# Mutating a nanobody against an archaeal TusA family protein

A phenylalanine, its large nonpolar ring flanked in sequence by an arginine and an aspartate, stands out on one helix of our target, an archaeal sulfurtransferase of the TusA family.

Target sequence: MLRPIGEEDDGCVEKSPQRHAIMGGATKPAPTHRLNVLGFHCPVPVMKTKEALLGLNKGDVLEVLADDPETRFDMPMVLGRTHHRLLEMQEEHGELRFLIEVDP

Starting nanobody: QVQLVESGGGLVQPGGSLRLSCAASGFSLSDHYMSWVRQAPGEGFEWVSSIFPDGRRLDGDSAKGRFTTSRDDAKNTLYLQMSNLQPEDTGVYYCATASFSSFGEREISWGQGTQVTVSS

A model of the two together, with the target as the first chain:
């Protein structure tokens, strides 16, 4: 299930746009939606991502959270066959975070 | 038949530089998302850097500012230029590519790897 971003309050950091450190420079767009596929294994993370992207509009930005190590290869390969653009792939403590721009 | 062969690894002092090569055969690099991945002894795999068919690159945190992935389409060869190497960069470096069937079946092709050792 996709959820709009910007309503979450973690209490530990500034809630303003991630931006006050970013306001003055070119940066990646803020995500508009988030998909959590932690705990899923190949090919499920990429399949669920493709399904989510079908429900989004041009210009939306999907953040995907995954922890199957193979997704670091699978996600970019699958997206490379689409009009969507993988903006970022980050890996930290076994968690992968993808930032995908819909049909730019 | 798809084959990937890494080369260019070796022993280097901290602060040194190396350029790794990955010669591909059986497919065109310009049609595939290509990645460099590394494995330190006793650890899991770490994504280093990638390049898309259109030439755009994505770099992992370990690569930012120090490593540059590039591609020579005429030679069908992927490169990783590494600079300011540190002991933590020691490991086996692999180039890899993945493909999916129409039903989501994954196939990842790996090279045999090339050893990079950074030691004073």
């Amino acid at each position: 299930m996709l959820r709009p971003i910007g309503e979450e309050d973690d209490g530990c950091v500034e809630k303003s746009p991630q931006r006050h450190a970013i306001m003055g420079g070119a940066t990646k767009p803020a995500p508009t939606h988030r998909l959590n596929v932690l705990g899923f294994h190949c090919p499920v993370p990429v399949m669920k991502t493709k399904e989510a992207l079908l429900g989004l509009n041009k210009g939306d930005v999907l953040e995907v959270l995954a922890d199957d190590p193979e997704t670091r290869f699978d996600m970019p390969m699958v997206l490379g066959r689409t009009h969507h653009r993988l903006l970022e792939m980050q890996e930290e403590h076994g968690e992968l975070r993808f930032l995908i721009e819909v049909d730019p | 038949q798809v084959q990937l062969v890494e080369s260019g690894g070796g022993l280097v002092q901290p602060g040194g530089s190396l350029r790794l090569s990955c010669a591909a055969s059986g497919f065109s690099l310009s049609d595939h998302y290509m990645s460099w991945v590394r494995q330190a002894p006793g650890e899991g795999f770490e994504w280093v850097s990638s390049i898309f068919p259109d030439g755009r690159r994505l770099d992992g945190d370990s690569a930012k500012g120090r490593f540059t992935t590039s591609r020579d389409d005429a030679k069908n060869t992927l490169y990783l230029q590494m600079s300011n190497l540190q002991p933590e960069d020691t490991g086996v470096y692999y180039c890899a590519t993945a493909s999916f069937s129409s039903f989501g079946e994954r196939e990842i092709s790996w090279g045999q790897g090339t050893q990079v050792t950074v030691s004073s």

All structures and binding effects here come from computation, not from measurement. Each variant is compared with the parent sequence, meaning the best design so far. Mutations are always in the nanobody, whose residues are numbered sequentially rather than by an antibody scheme.

## Arg56Gln, Leu58Ala and Arg106Met

These mutations remove a positive charge each from CDR2 and CDR3 and shorten a CDR2 leucine. The starting nanobody has no reliable placement on the target, so the old contacts are unknown. Next to the parent sequence, this variant is predicted to bind worse. Its placement is also uncertain, leaving the loss unexplained.

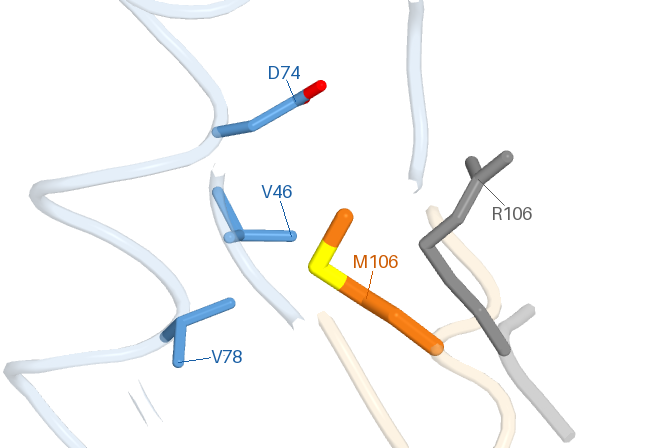
Arg106Met near target Val46, Asp74 and Val78, with the old binder laid onto the new pose, the old side chain gray, the new one orange and target residues blue. Here and below, any dashes link polar atoms that lie close in one sampled model; the text counts only contacts that most of the models share.

## Arg56His and Ala96Leu

Arg56 in CDR2 becomes a mostly neutral ring, and Ala96 at the base of CDR3 grows larger. Neither has known target partners. For this variant, the predicted affinity declines. No dependable pose emerges, and the two effects cannot be separated.

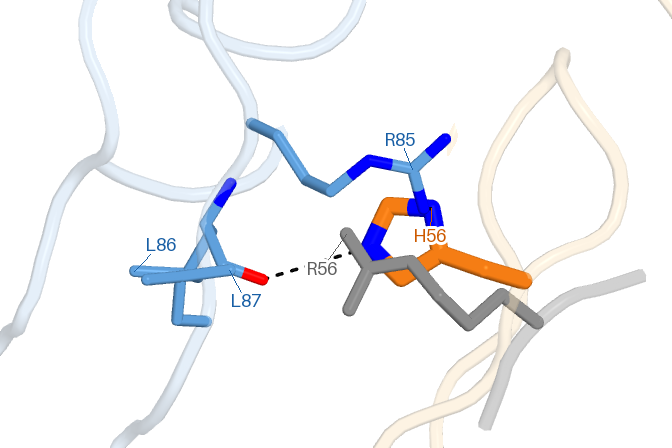
Arg56His beside target Arg85, Leu86 and Leu87.

## Ala98Tyr and Phe100Gln

CDR3 gains an aromatic ring at one position and loses one at another, again with the old contacts unknown. Following these mutations, the modelled complex shows impaired binding. The geometry is too uncertain to say why.

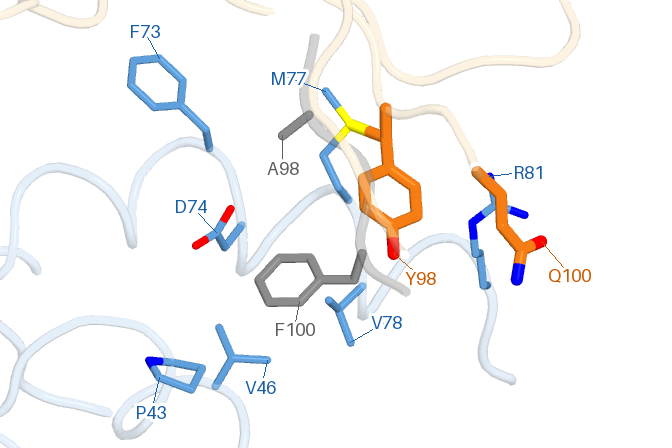
Ala98Tyr and Phe100Gln with target Pro43, Val46, Phe73, Asp74, Met77, Val78 and Arg81.

## Tyr33Val, Ala96Met and Ala98Ser

A CDR1 tyrosine shrinks to valine, while two CDR3 alanines gain a flexible nonpolar chain and a hydroxyl. None has established contacts. The variant is expected to bind worse than the parent sequence, and it offers no trustworthy interface to interpret.

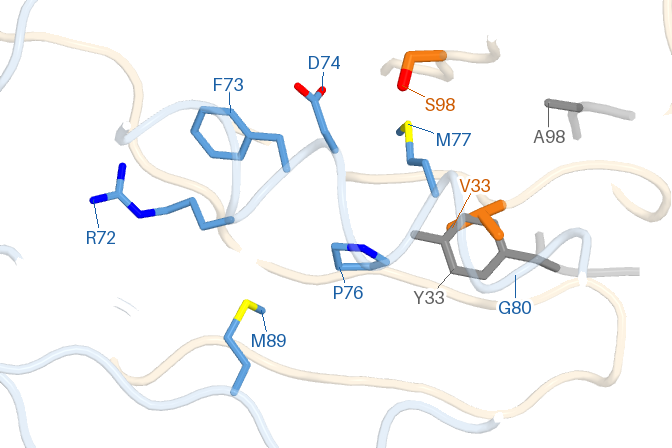
Tyr33Val and Ala98Ser with target Arg72, Phe73, Asp74, Pro76, Met77, Gly80 and Met89.

## His32Tyr and Tyr33Pro

Two CDR1 neighbors, with no known partners, become a larger aromatic and a backbone-restricting proline. For this pair, the computed affinity declines. There is still no clear pose to supply a reason, and the starting nanobody remains the parent sequence.

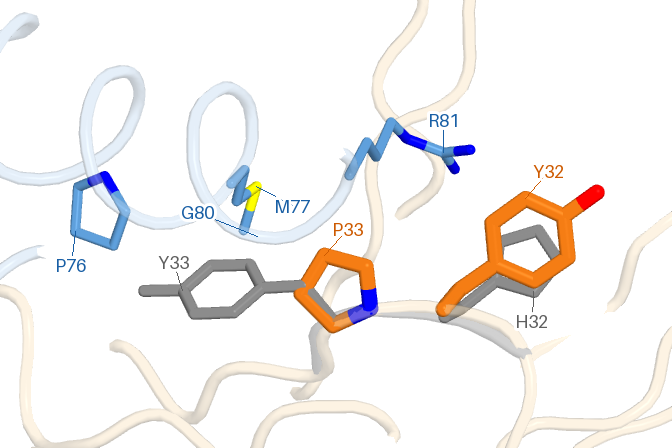
His32Tyr and Tyr33Pro near target Pro76, Met77, Gly80 and Arg81, with the old binder laid onto the new pose.

## Leu29Phe and Arg56His

The CDR2 histidine now comes with a larger hydrophobic residue in CDR1. What Leu29 and Arg56 touch is unknown. Following these mutations, the complex shows improved predicted binding, and both are carried forward.

The nanobody now has a well-defined pose, in which His56 lies against target Arg85 and hydrogen bonds to it. Replacing an arginine here plausibly relieves repulsion between positive charges. Phe29 makes no lasting target contact, though it could help shape CDR1. Since Arg56His loses when paired with Ala96Leu, we cannot credit the histidine alone.

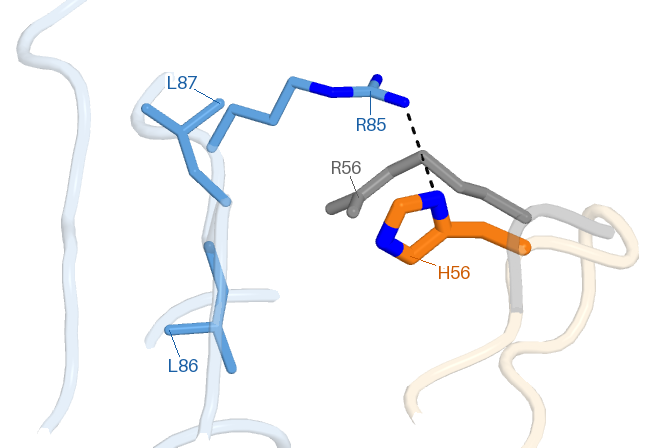
Arg56His with target Arg85, Leu86 and Leu87.

## Phe100Asp and Arg106Phe

In the new parent sequence, CDR3's Phe100 rests on target Met77, Val78 and Arg81. Arg106, in the same loop, touches target Cys42 and forms salt bridges with Glu70 and Asp74. Next to that parent, the variant is predicted to bind far worse.

Its pose becomes uncertain. Aspartate probably cannot replace the ring's nonpolar packing, and phenylalanine cannot form salt bridges, so either mutation could be responsible.

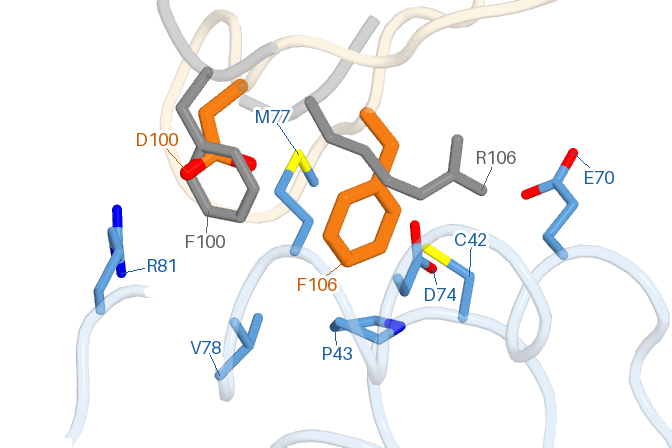
Phe100Asp and Arg106Phe laid onto the earlier pose, with target Cys42, Pro43, Glu70, Asp74, Met77, Val78 and Arg81.

## Glu107Ser

Glu107 in CDR3 has no consistent contact with the target, and serine removes its charge. For this variant, the predicted affinity declines sharply, and the nanobody can no longer be placed reliably. Direct contacts do not explain this, although the glutamate might support the loop's shape or the overall charge balance.

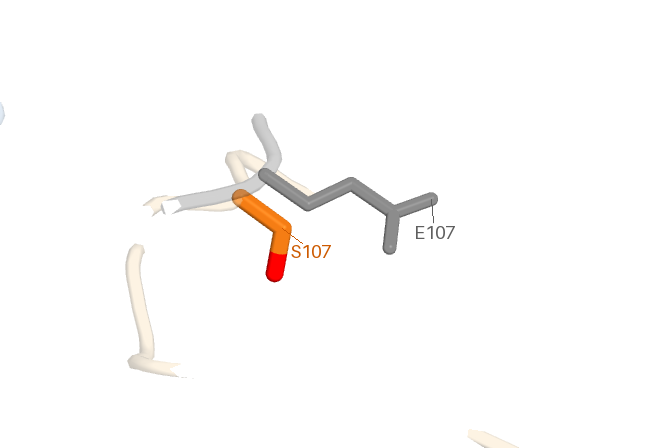
Glu107Ser, with no target residue close enough to draw.

## Tyr33Arg and Asp59Glu

Tyr33 in CDR1 sits against target Pro76, while Asp59 in CDR2 just grazes target Met89. Following the two mutations, the modelled complex shows severely impaired binding and has no settled pose. Arginine may be a poor substitute for a ring against proline, particularly near the target's own arginines, but the longer acid at 59 could also contribute.

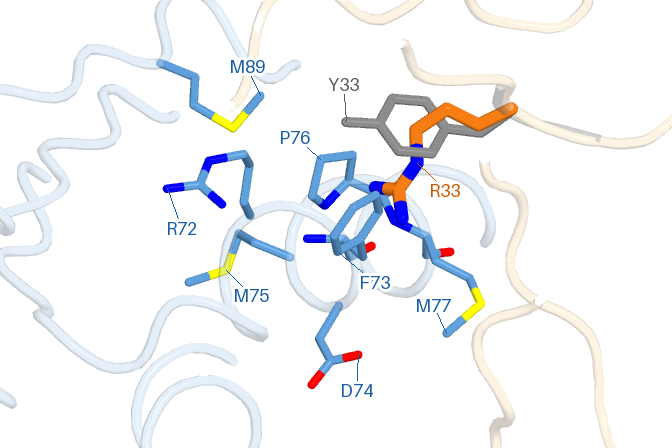
Tyr33Arg laid onto the earlier pose, with target Arg72, Phe73, Asp74, Met75, Pro76, Met77 and Met89.

## His32Tyr

Here the only change is to His32, a CDR1 residue with no persistent target partner. The variant is expected to bind worse than the parent sequence. No new contacts can be assigned with confidence, so we learn only that tyrosine alone does not help in this background.

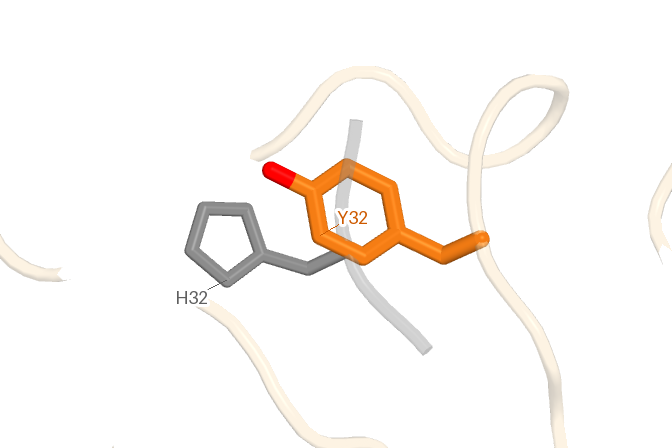
His32Tyr, with no target residue within drawing range.

## Tyr33Ser, Ser35Tyr and Ser99Val

CDR1 gives up the ring that meets target Pro76 and gains one at Ser35, which brushes target Phe73. Ser99 in CDR3 lightly touches target Met77. For this variant, the computed affinity falls steeply, and the pose is unresolved. Lost packing at 33 or crowding at 35 would be plausible causes, but neither is tested alone.

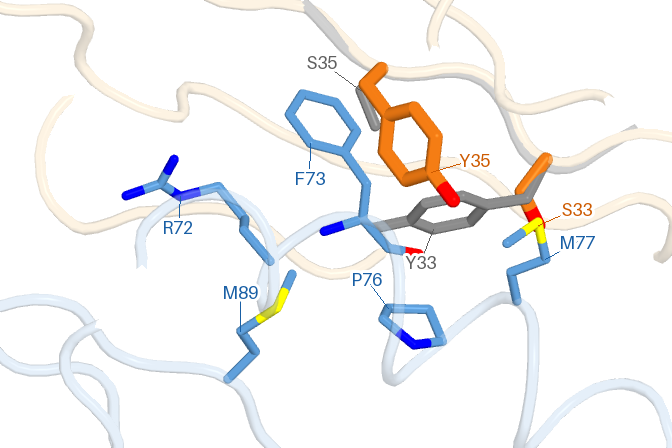
Tyr33Ser and Ser35Tyr laid onto the earlier pose, with target Arg72, Phe73, Pro76, Met77 and Met89.

## Ser101Asp

This mutation adds a negative charge at a CDR3 position with no stable target contact. Following it, the complex shows essentially unchanged predicted binding. Asp101 finds no partner either, and elsewhere the nanobody's Trp47 loses its packing against target Arg72. The parent sequence stays as it is.

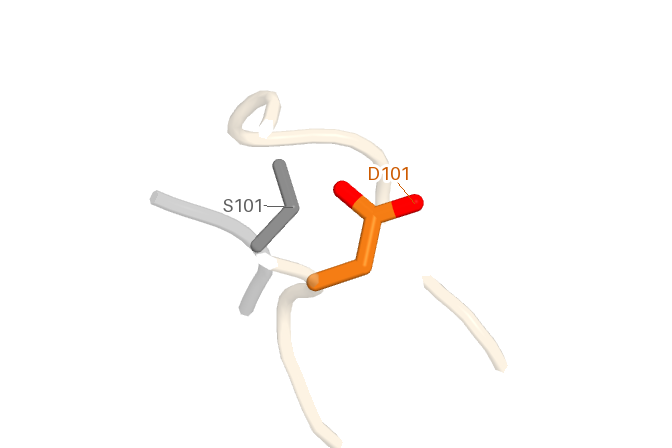
Ser101Asp, with no target residue near enough to show.

## His32Tyr, Tyr33Pro and Ala96Leu

In the parent sequence, His32 has no regular partner, Tyr33 leans on target Pro76, and Ala96 only just reaches target Phe73. Next to that parent, the triple variant is predicted to bind far better, and all three mutations are kept.

The pose shifts. Tyr32 lies along target Arg81 and hydrogen bonds to it, Pro33 nestles against target Pro76, Met77, Gly80 and Arg81, and Leu96 meets target Met77. In the framework, Phe45 and Trp47 now press on target Phe73, and Phe45 gains a backbone hydrogen bond to target Arg72. Meanwhile, nanobody Arg106 stops packing against target Glu70, and nanobody Trp110 leaves target Phe73.

A likely reading is that compact proline lets CDR1 approach the helix where Gly80 leaves room, bringing Tyr32 within reach of Arg81 while leucine adds nonpolar contact. Yet each mutation has already appeared in a losing variant, so the benefit seems to depend on the combination and its background.

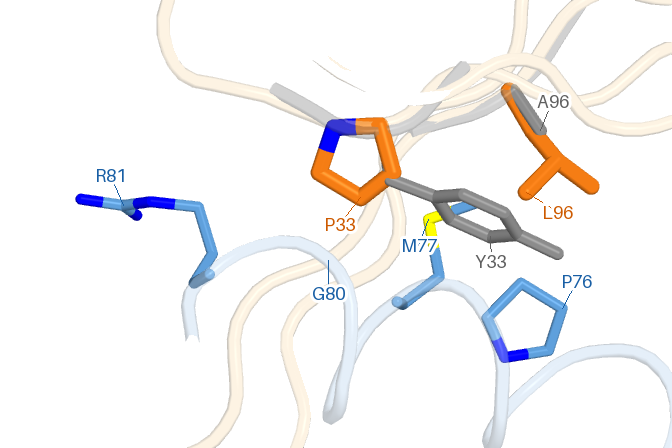
Tyr33Pro and Ala96Leu near target Pro76, Met77, Gly80 and Arg81, with the old binder laid onto the new pose.

## Ser101Asp alongside Tyr32, Pro33 and Leu96

The aspartate is tried in the shifted complex, where Ser101 still lacks a steady target partner. For this variant, the predicted affinity improves, and Asp101 joins the parent sequence.

It makes no lasting contact itself, and nanobody Arg106 loses its packing against target Asp74, so the contacts do not explain the gain. Any effect on loop shape or long-range electrostatics would have to depend on context, since the same mutation is neutral in the earlier background.

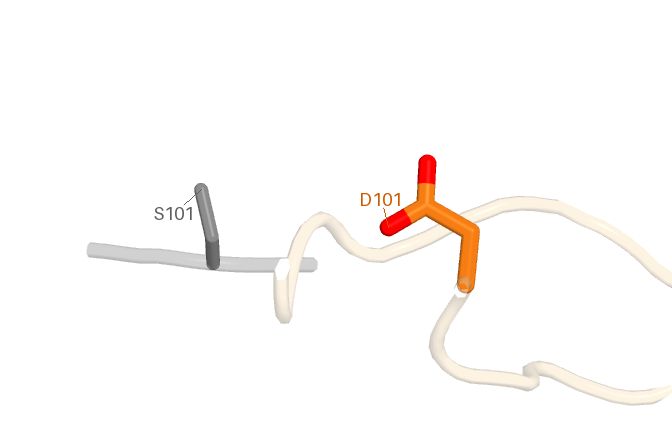
Ser101Asp, with the old binder laid onto the new pose and no target residue close enough to draw.

## His56Glu and Thr97Lys

His56 in CDR2 rests on target Arg85 and now hydrogen bonds to the backbone of target Leu86. Thr97 in CDR3 skims target Met77. Following these mutations, the modelled complex shows greatly impaired binding, with no reliable pose.

Glutamate might look like a natural partner for arginine, but it lacks histidine's ring and hydrogen bond donor. Alternatively, a lysine may be poorly tolerated beside the nonpolar methionine.

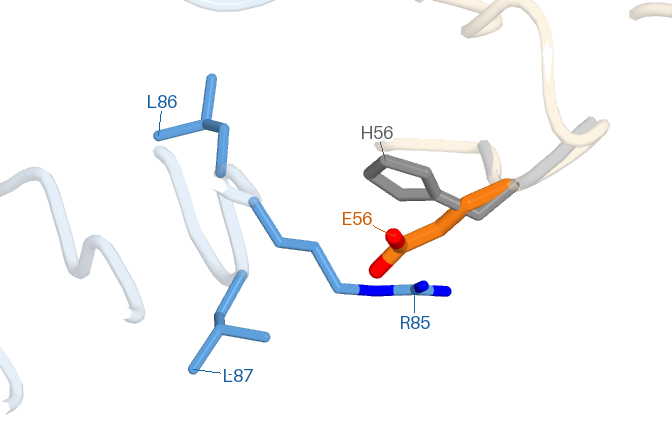
His56Glu laid onto the earlier pose, with target Arg85, Leu86 and Leu87.

## Phe52Arg

Phe52 in CDR2 spans the target's helix and strand, touching Pro76, Gly80 and Leu86. The arginine variant is expected to bind far worse than the parent sequence, and its placement is uncertain. This largely nonpolar patch probably suits a flat ring and offers little to compensate for burying a charge.

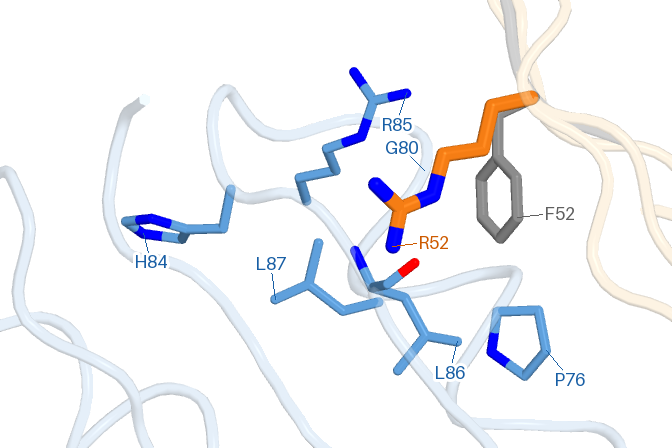
Phe52Arg laid onto the earlier pose, with target Pro76, Gly80, His84, Arg85, Leu86 and Leu87.

## Asp54Thr

Asp54 in CDR2 forms a salt bridge with target Arg85, and threonine is similar in size but neutral. For this variant, the computed affinity drops sharply, and no convincing pose remains. As the only mutation, it isolates the importance of Asp54, most likely through that charge pairing.

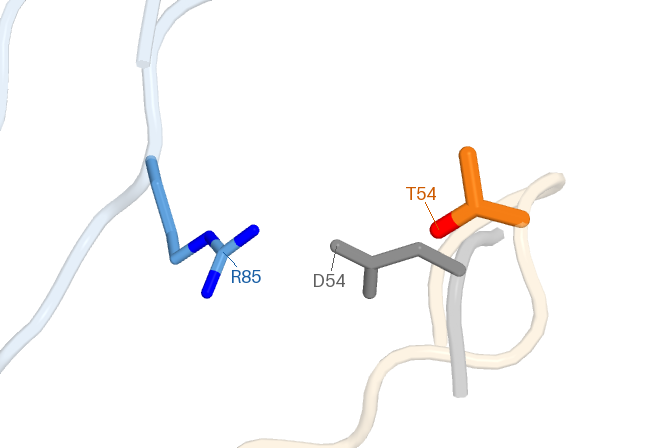
Asp54Thr beside target Arg85.

## Pro33Tyr and Phe100Glu

Pro33, which contacts target Pro76, Met77, Gly80 and Arg81, reverts to tyrosine. Phe100, now only grazing target Arg81, becomes an acid. Following these mutations, the complex shows heavily impaired predicted binding and loses its defined pose. Tyrosine fits the earlier arrangement but may be too bulky for the shifted one. Phe100 could matter too, since every variant that replaces it loses, though always alongside another mutation.

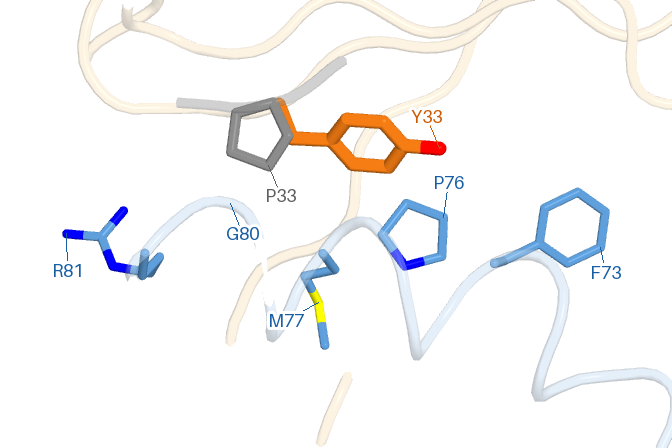
Pro33Tyr with target Phe73, Pro76, Met77, Gly80 and Arg81.

## The final design and what the target wants

The best design carries Leu29Phe, His32Tyr, Tyr33Pro, Arg56His, Ala96Leu and Ser101Asp. It is predicted to bind far better than the starting nanobody, through a confidently modelled interface.

Final sequence: QVQLVESGGGLVQPGGSLRLSCAASGFSFSDYPMSWVRQAPGEGFEWVSSIFPDGHRLDGDSAKGRFTTSRDDAKNTLYLQMSNLQPEDTGVYYCLTASFDSFGEREISWGQGTQVTVSS

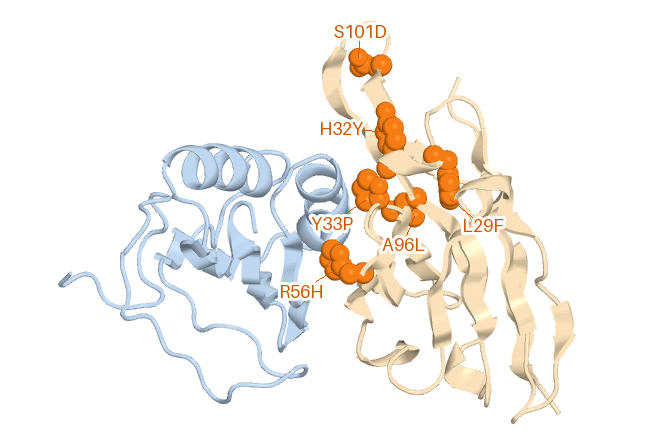
The whole final complex, with the target pale blue, the binder pale orange and side chains that differ from the start as orange spheres.

Along the target helix, the predictions favor nonpolar cover. Target Phe73 is met by framework Val37 and Phe45 and, in the final model, by CDR3's Leu96. Nanobody Ala98 and Ile108 cover target Met77, while nanobody Arg106 lies against target Val78. In CDR1, the favored pairing is a compact proline at 33 and a hydrogen-bonding aromatic at 32, which help when introduced together with Leu96. Tyr32 and a backbone hydrogen bond from nanobody Asp31 hold target Arg81.

Toward the strand, the predictions favor a hydrophobic ring at nanobody position 52, with an acid at 54 and histidine at 56 facing target Arg85. Single mutations give the clearest support for Phe52 and Asp54. Nanobody Leu58 extends the packing along target Leu86, Leu87 and Glu88, and framework Trp47 covers target Met89.

The predictions argue against putting a positive charge at 52, neutralizing 54, or adopting His32Tyr by itself. They also favor keeping Glu107 and, in the final background, Asp101, even though neither CDR3 acid has a steady contact with the target.